# Substitutions in a helical minibinder against a PEGA domain protein

The target was a PEGA domain protein from Aeoliella mucimassa. Its site was a stretch of β-strands and adjoining loops, with a group of arginines flanked by acidic residues and small nonpolar patches.

Target sequence: MSKLVRSQKCRYIPGKWALAAVVTVAFALAGCQGGNGVTLSGKVTLDGQDVPNGRISFVPLGAGPTASARIEAGKYEVLISEVPLPANYLVRVSSMQPTGIMIKHPDAEGGQLAEEKEVIPAKYNTNSELTIELTSSMEPTWDIELTTDK

Starting design, a two-helix minibinder of 91 residues: SDQQIIRRKLDQILEQLDQMQQMIQRMIRQVEQMERQLRRQLQQMQGSGSNSQQRQQIRRQLRQLRQMRRRLRRMLRRLQQIIRQIIELLW

The two are predicted to dock like this:
Amino acid sequence: MSKLVRSQKCRYIPGKWALAAVVTVAFALAGCQGGNGVTLSGKVTLDGQDVPNGRISFVPLGAGPTASARIEAGKYEVLISEVPLPANYLVRVSSMQPTGIMIKHPDAEGGQLAEEKEVIPAKYNTNSELTIELTSSMEPTWDIELTTDK
Amino acid sequence: SDQQIIRRKLDQILEQLDQMQQMIQRMIRQVEQMERQLRRQLQQMQGSGSNSQQRQQIRRQLRQLRQMRRRLRRMLRRLQQIIRQIIELLW
């Protein structure tokens, strides 16, 4: 009688094992994109030149999360998780580029730091006029062509 | 300048948080997929007759997956709040 109970000690192990098993199986099935997320990717140019590095941010005008991604080699890819669609987003771009001048490092005694400046115009940065509407049927690619004033 | 170093540190933190957000979202999708599979399996068994012990086991697994999904979504929301605050500091 009691021995039968011992042989049935196959308890469902909660916590770490169940989580690890879920991650392992799901990783093998990876490549399935589901849920309420939107993935956007594309190129970013300024005056026809690739923006070599920087950051792009997506700030909701209504409901939804704020998201961002780095710009690398003129390209970005962003995931906006759990966004109720359709959604309108304000888009901001930043790219800090070296000026060629070395300056004193404020936190490292005797160190030097390359001076950088923002090269993206304010109309795409602090006072951005870029918007995008996210929909469930939208194209996953959005190329962004920026221009300087005059 | 001092602002330049602070912005770089915030950018590095934000990149780590973005990677965490992507991982959590993948885990949520995977749990949701498993929930759908178990729901279909449970519905098929109800149509074919009585198998109460197997159905009860599947219902327990669904409850565990549902609890995991809720925890992951709470973590995701907290992470998104932190990400928003950091982005507001950057701009």

Every structure and outcome described here was predicted computationally, and none was checked by experiment.

At the start, Asp11, Glu15 and Asp18 on the binder's first helix formed salt bridges with target Arg55, and the first two also paired with target Arg70. The binder's N-terminal end lay near target Pro106 and Glu116, while its second helix passed target Glu82, Pro65 and Thr66. Each round applied substitutions to the current lead, the best design up to that point.

## Round 1: Asp11Thr/Arg73Lys/Trp91Thr

Asp11Thr/Arg73Lys/Trp91Thr was predicted to be severely damaging, and the starting design remained the current lead. Binder Asp11 had paired with target Arg55 and Arg70, and binder Arg73 with target Glu82. The binder's terminal Trp91 had rested against target Arg55, Ser57, Arg92, Ser94 and Asn125.

The variant could not be placed reliably on the target. Removing a carboxylate and a broad aromatic ring from the same arginine-rich surface was a plausible cause, although their effects could not be separated.

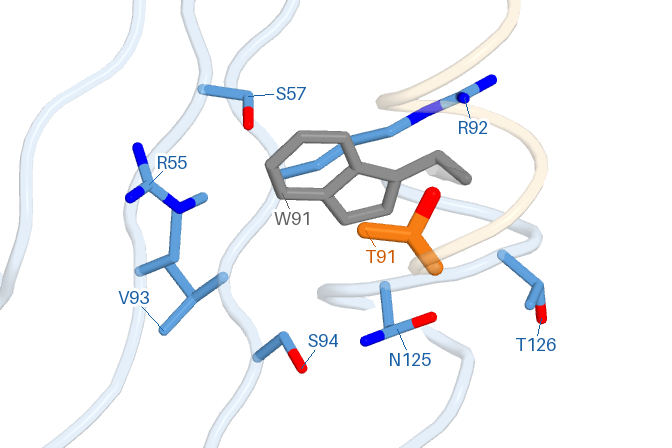
Trp91Thr is shown near target Arg55, Ser57, Arg92 and Asn125, with the old side chain gray, the new one orange and target residues blue. Only one of the repeated predictions is pictured each time, with dashes for its possible hydrogen bonds; the text counts only contacts that most of the models share.

## Round 2: Gln4Arg/Glu32Tyr/Met68Phe

Gln4Arg/Glu32Tyr/Met68Phe gave a far poorer predicted binder and was dropped. Binder Gln4 had hydrogen-bonded to the backbone of target Ala114 and Glu116, whereas arginine only lay against target Met96 and Glu116. On the second helix, Met68 had touched target Leu19, but phenylalanine merely grazed target Cys10. Binder position 32 had no stable partner in either form.

Binder Glu15 also lost its salt bridge to target Arg70. That loss and the missing backbone hydrogen bonds may both have contributed.

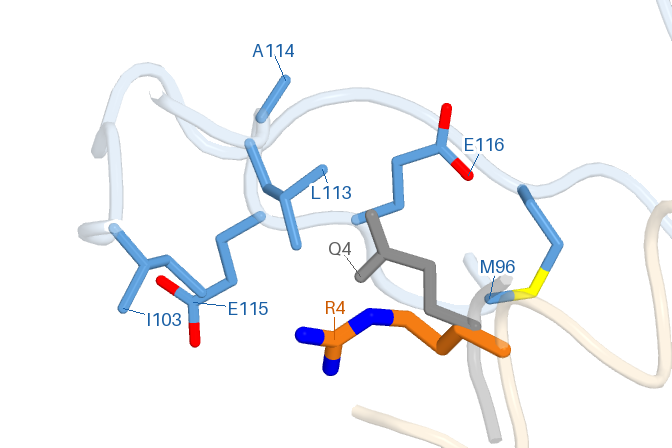
Gln4Arg is shown with target Met96, Ala114 and Glu116.

## Round 3: Glu15Leu/Gln25Asp/Gln80Asn

Glu15Leu/Gln25Asp/Gln80Asn was predicted to be tolerated, without displacing the current lead. Binder Leu15 still touched target Arg70 but could not form glutamate's salt bridges. Binder Asp25 stayed against target Leu79 and Ser81, trading a hydrogen bond to target Glu82 for a close approach of like charges. The shorter Asn80 kept target Pro65 but lost the hydrogen bond to the Ser81 backbone. These seemingly unfavorable changes did not explain the neutral result.

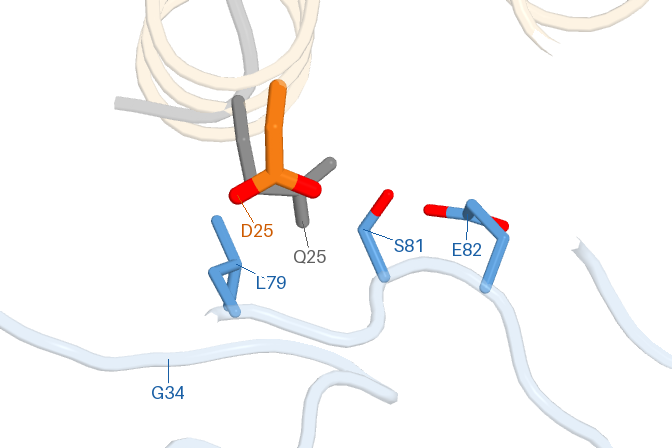
Gln25Asp is shown beside target Leu79, Ser81 and Glu82.

## Round 4: Asp11Glu/Gln57Asp/Gln80Thr

For Asp11Glu/Gln57Asp/Gln80Thr, the predicted effect was negative, and the set was discarded. Despite keeping its charge, binder Glu11 lost the salt bridges to target Arg55 and Arg70, suggesting that an extra methylene misplaced the carboxylate. Binder Thr80 touched target Pro65 and Thr66 but gave up the bond to the Ser81 backbone, while position 57 stayed out of the interface. Losing that bond had been tolerated in round 3, which made Asp11Glu the likelier cause.

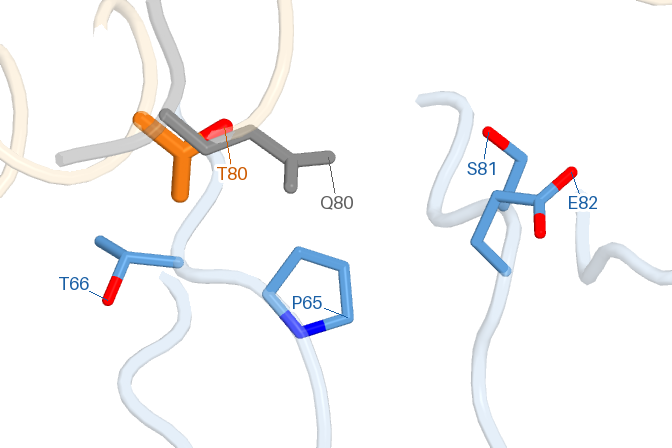
Gln80Thr is shown with target Pro65, Thr66 and Ser81.

## Round 5: Gln4Val/Gln25Gly/Trp91Glu

Gln4Val/Gln25Gly/Trp91Glu was expected to hurt and was not kept. Binder Val4 lacked the amide that had bonded to the target backbone, and Gly25 only brushed target Leu79 and Ser81. Binder Glu91 formed a salt bridge with target Arg92 but lost the rest of tryptophan's footprint, and the binder shifted. The new charge pair apparently could not offset the combined losses.

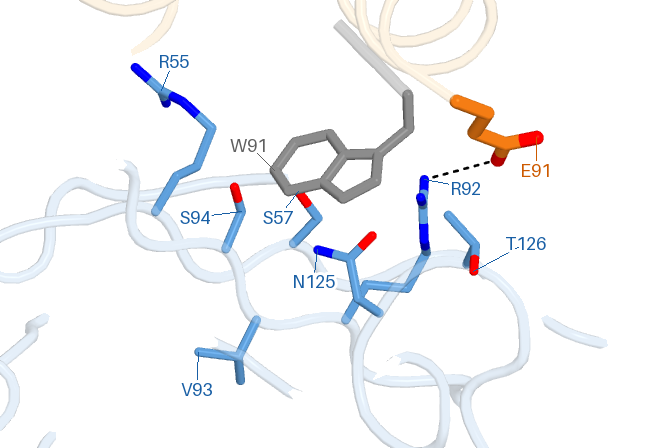
Trp91Glu is shown with target Arg55, Ser57, Arg92 and Ser94.

## Round 6: Arg8Gln/Gln25Thr

Arg8Gln/Gln25Thr was predicted to be advantageous, and the variant became the current lead. At binder position 8, a salt bridge to target Glu116 became a hydrogen bond. Farther along the first helix, Thr25 stayed against target Leu79 and hydrogen-bonded to Ser81, where glutamine had bonded to Glu82. Binder Gln22 also came into contact with target Leu79.

Threonine's methyl and hydroxyl groups may suit this pairing of a nonpolar and a polar neighbor, but neither substitution was tested alone.

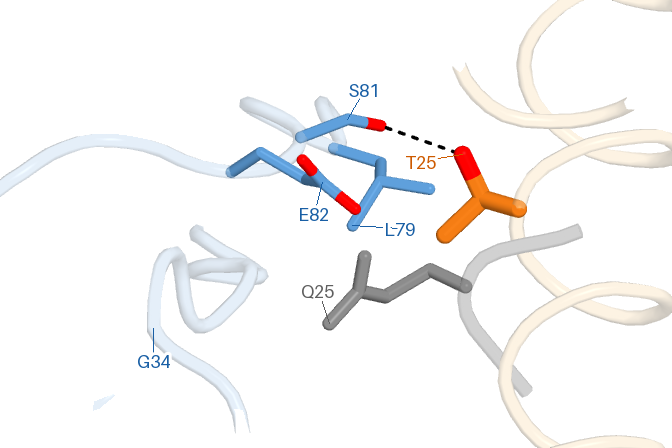
Gln25Thr is shown beside target Leu79, Ser81 and Glu82.

## Round 7: Lys9Asn/Asp18Tyr/Asn51Ile

Lys9Asn/Asp18Tyr/Asn51Ile had a strongly negative predicted effect and was set aside. No reliable bound arrangement emerged. Binder Lys9 had only skimmed target Asp107, and Asn51, in the connecting loop, had no lasting partner. Binder Asp18, however, had held target Arg55 by a salt bridge and Ser68 by a hydrogen bond, so a bulky neutral ring there was the most plausible disruption.

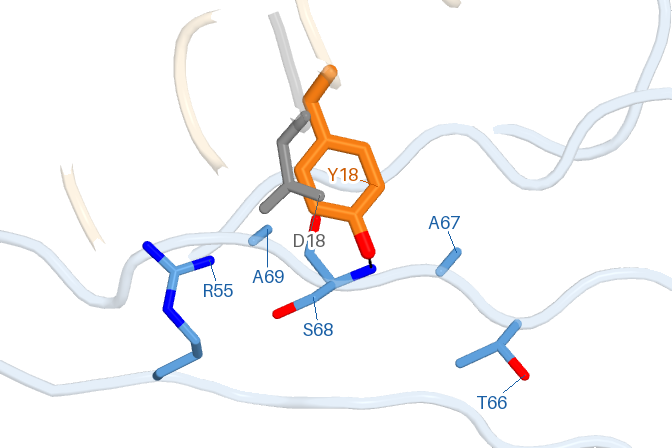
Asp18Tyr is shown with target Arg55, Thr66 and Ser68.

## Round 8: Ile5Val/Gln37Glu/Ile87Val

Ile5Val/Gln37Glu/Ile87Val produced a better predicted binder, and all three substitutions joined Arg8Gln/Gln25Thr in the current lead. Binder Val5 kept target Pro106 but released Leu113. On the second helix, Val87 kept target Thr66 but released Ser57 and Ser68. Position 37 made no persistent contact before or after.

The binder moved on the target, perhaps because smaller side chains let it settle differently. The contacts alone did not account for the gain.

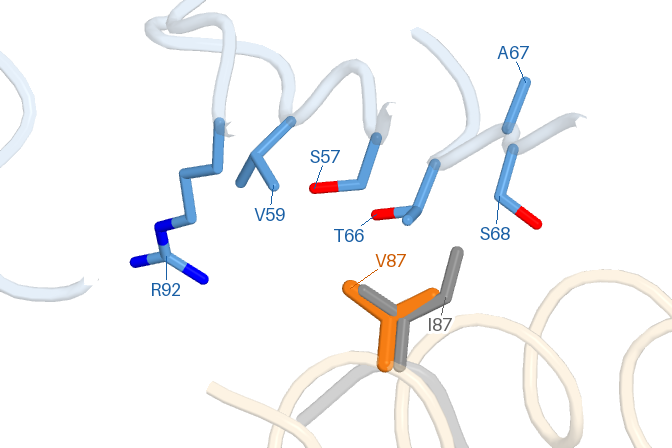
Ile87Val is shown with target Ser57, Thr66 and Ser68.

## Round 9: Asp18Ser/Arg36Glu/Val87Ala

Asp18Ser/Arg36Glu/Val87Ala was predicted to be damaging, so the current lead stood. Binder Ser18 hydrogen-bonded to the backbone of target Ser68 but could not replace the salt bridge to Arg55. Binder Ala87 scarcely reached target Thr66, and position 36 remained unengaged. As the binder shifted, its Trp91 also left target Arg55.

Together with round 7, this suggested a need for aspartate at position 18, although alanine may also have been too small at 87.

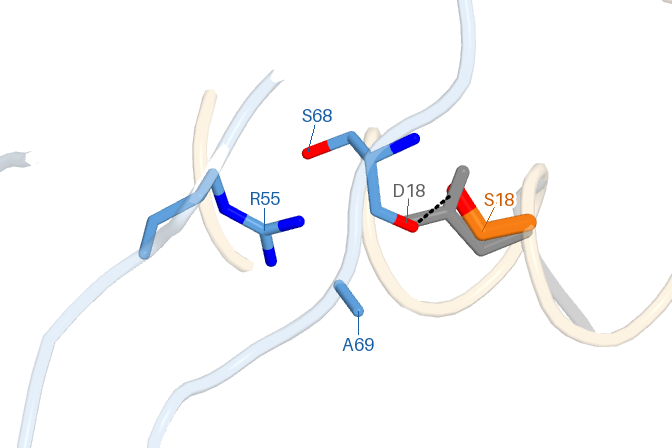
Asp18Ser is shown with target Arg55, Ser68 and Ala69.

## Round 10: Gln41Tyr/Arg73Lys/Leu90Met

With Gln41Tyr/Arg73Lys/Leu90Met, the predicted effect was neutral, and nothing was carried forward. Binder Lys73 preserved the salt bridge to target Glu82, though not arginine's additional packing. Binder Met90 lay against target Arg55, which leucine had hardly reached, and position 41 had no regular partner either way. A positive charge seemed sufficient at position 73.

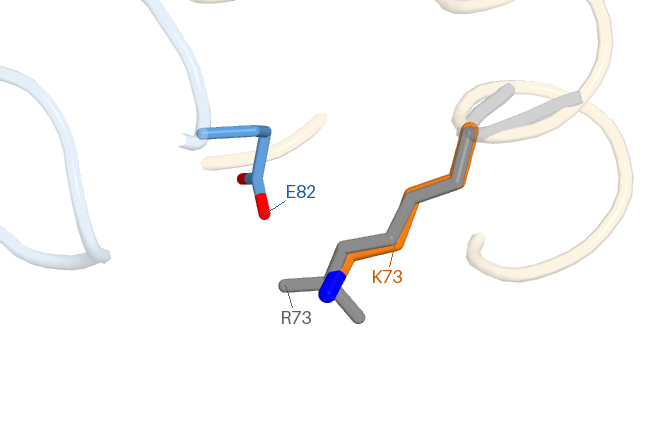
Arg73Lys is shown beside target Glu82, with the old binder superimposed on the new pose.

## Round 11: Gln41Tyr/Gln57Glu/Gln61Arg

Gln41Tyr/Gln57Glu/Gln61Arg was expected neither to help nor to hurt, leaving the current lead in place. None of these binder positions engaged the target consistently before or after, which probably explained their tolerance. The binder did shift, losing a salt bridge that the current lead made between its Lys9 and target Asp107, at no evident cost.

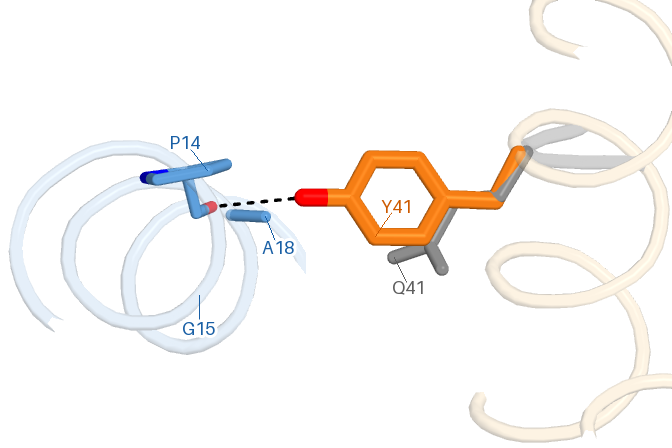
Gln41Tyr is shown with target Pro14, Gly15 and Ala18, with the old binder overlaid on the new pose.

## Round 12: Gln8Ile/Leu14Tyr

Gln8Ile/Leu14Tyr was expected to hurt greatly and was discarded. Nonpolar Ile8 lost the hydrogen bond to target Glu116. Binder Leu14 had leaned on target Arg55, whereas tyrosine touched target Ser68 and hydrogen-bonded to its backbone.

In the shifted complex, binder Gln4 lost its bond to the target Glu116 backbone, and the backbone of binder Asp11 lost its bond to target Arg55. Either substitution could have unsettled this part of the first helix.

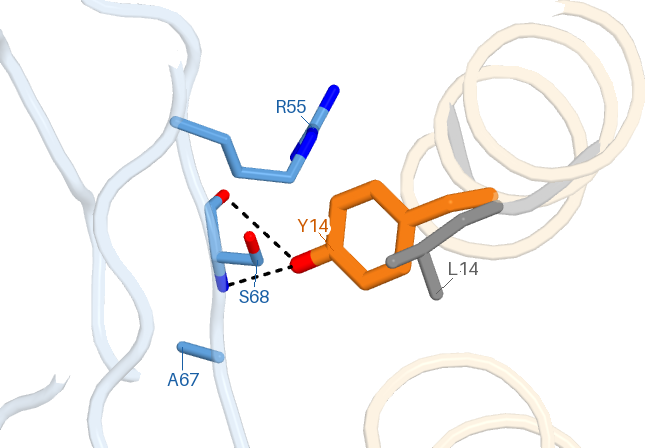
Leu14Tyr is shown with target Arg55, Ala67 and Ser68, with the old binder superimposed on the new pose.

## Round 13: Arg73Lys/Trp91Phe

Arg73Lys/Trp91Phe gave a comparable predicted binder and was not adopted. Binder Lys73 again paired with target Glu82. Phe91 covered target Arg55, Ser57, Arg92 and Ser94 as tryptophan had, adding Val93 and losing Asn125. Aromatic rings can lie flat against arginine side chains, which may be why phenylalanine was accommodated while the threonine and glutamate variants fared poorly.

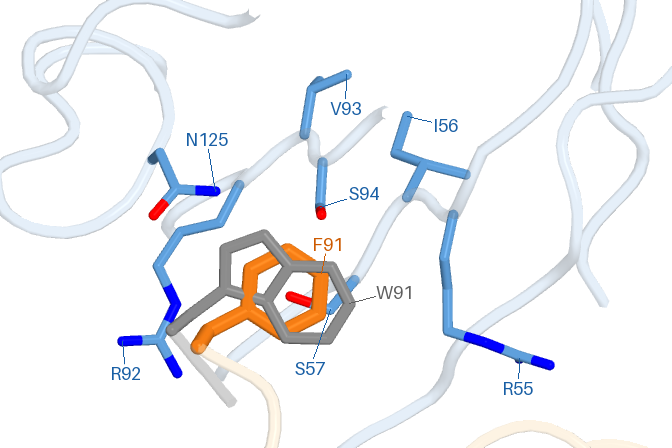
Trp91Phe is shown with target Arg55, Ser57, Arg92, Val93 and Ser94.

## Round 14: Leu14Met/Glu32Asp

Leu14Met/Glu32Asp yielded a poorer predicted binder and was dropped. Binder Met14 made only glancing contact with target Arg55 and Ser68. The shorter Asp32 no longer approached the like-charged target Glu82, but it also lost glutamate's hydrogen bond to target Asn36. Both replacements of Leu14 had thus loosened its contact with Arg55, hinting that leucine's shape mattered, though neither was tried alone.

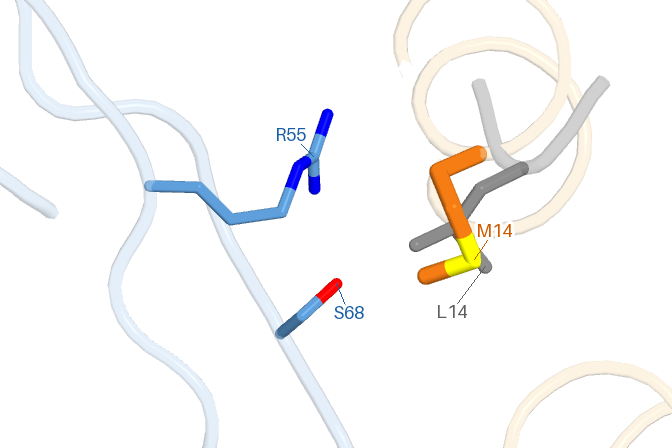
Leu14Met is shown with target Arg55 and Ser68.

## Round 15: Arg29Val/Arg84Asn

Arg29Val/Arg84Asn was predicted to be tolerated, and the current lead was retained. Binder Arg29 had rested on target Asn36, while valine only skimmed Gly35. On the second helix, Asn84 kept arginine's contact with target Thr66 and added a hydrogen bond to it. Neither arginine had formed a salt bridge with the target, which may have made their charges dispensable.

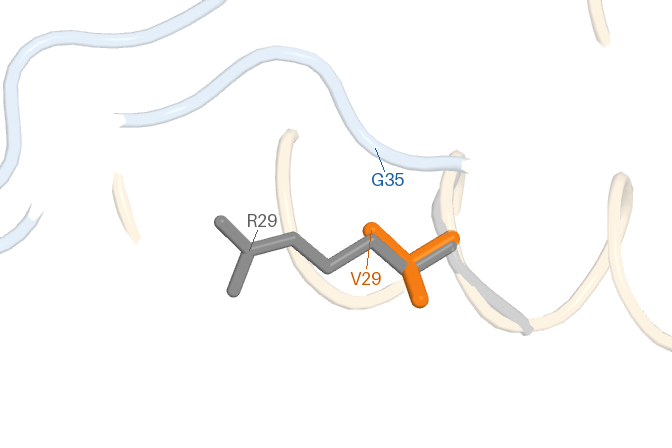
Arg29Val is shown near target Gly35, with the old binder overlaid on the new pose.

## Round 16: Gln12Phe/Glu15Ser/Arg73Lys

For Gln12Phe/Glu15Ser/Arg73Lys, the predicted effect was negligible, and the set was not kept. Binder Phe12 lost glutamine's faint contact with target Arg70, and Lys73 still paired with target Glu82. Binder Ser15 replaced salt bridges to target Arg55 and Arg70 with a hydrogen bond to Arg55. As in round 3, the charge at position 15 appeared expendable, perhaps because binder Asp11 and Asp18 still served those arginines.

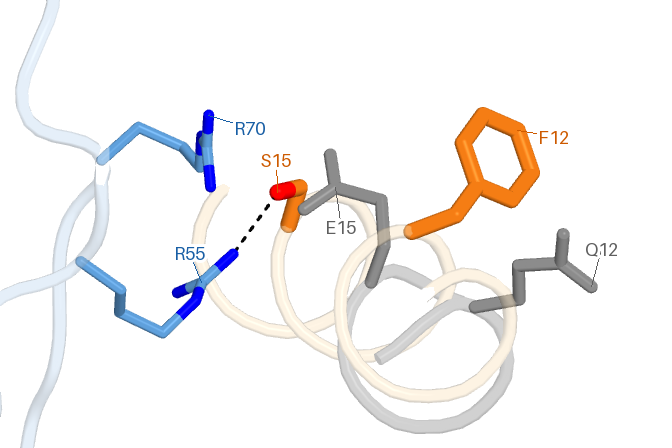
Glu15Ser and Gln12Phe are shown with target Arg55 and Arg70.

## The design carrying Ile5Val/Arg8Gln/Gln25Thr/Gln37Glu/Ile87Val

The best predicted binder overall came from round 8. It improved on the starting design, and its interface was modelled with confidence.

Final sequence: SDQQVIRQKLDQILEQLDQMQQMITRMIRQVEQMERELRRQLQQMQGSGSNSQQRQQIRRQLRQLRQMRRRLRRMLRRLQQIIRQIVELLW

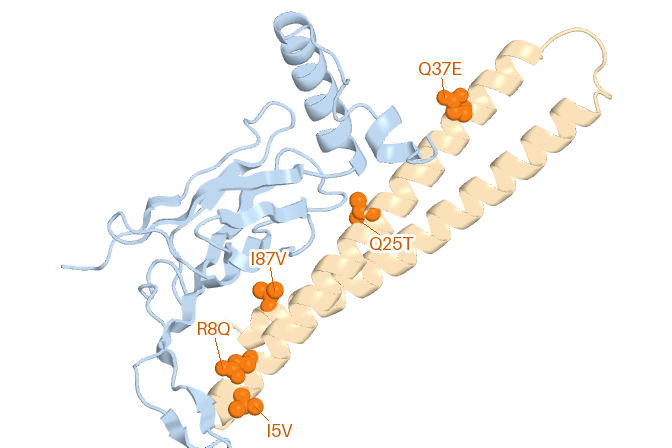
The whole final complex is shown with the target pale blue, the binder pale orange and the side chains that differ from the start as orange spheres.

## What the predictions favored

Because substitutions came in groups, preferences at single positions remained inferences. The modelled interface centered on target Arg55, and the predictions favored surrounding it with short acidic side chains at binder positions 11 and 18, leucine at 14, and tryptophan or phenylalanine at 91.

Around that center, they favored glutamines at binder positions 4 and 8 for hydrogen bonds to target Glu116, and threonine at 25 beside target Leu79 and Ser81. Valines at 5 and 87 suited target Pro106 and Thr66, and either arginine or lysine at 73 served target Glu82. Binder positions 15, 29, 41 and 84 accepted quite different side chains.

The predictions argued against lengthening or neutralizing binder Asp11, removing the charge of Asp18, putting tyrosine or methionine at 14, or giving up the terminal aromatic ring. Designs that replaced Gln4, or carried isoleucine at 8, glycine at 25 or alanine at 87, were also poorer predicted binders.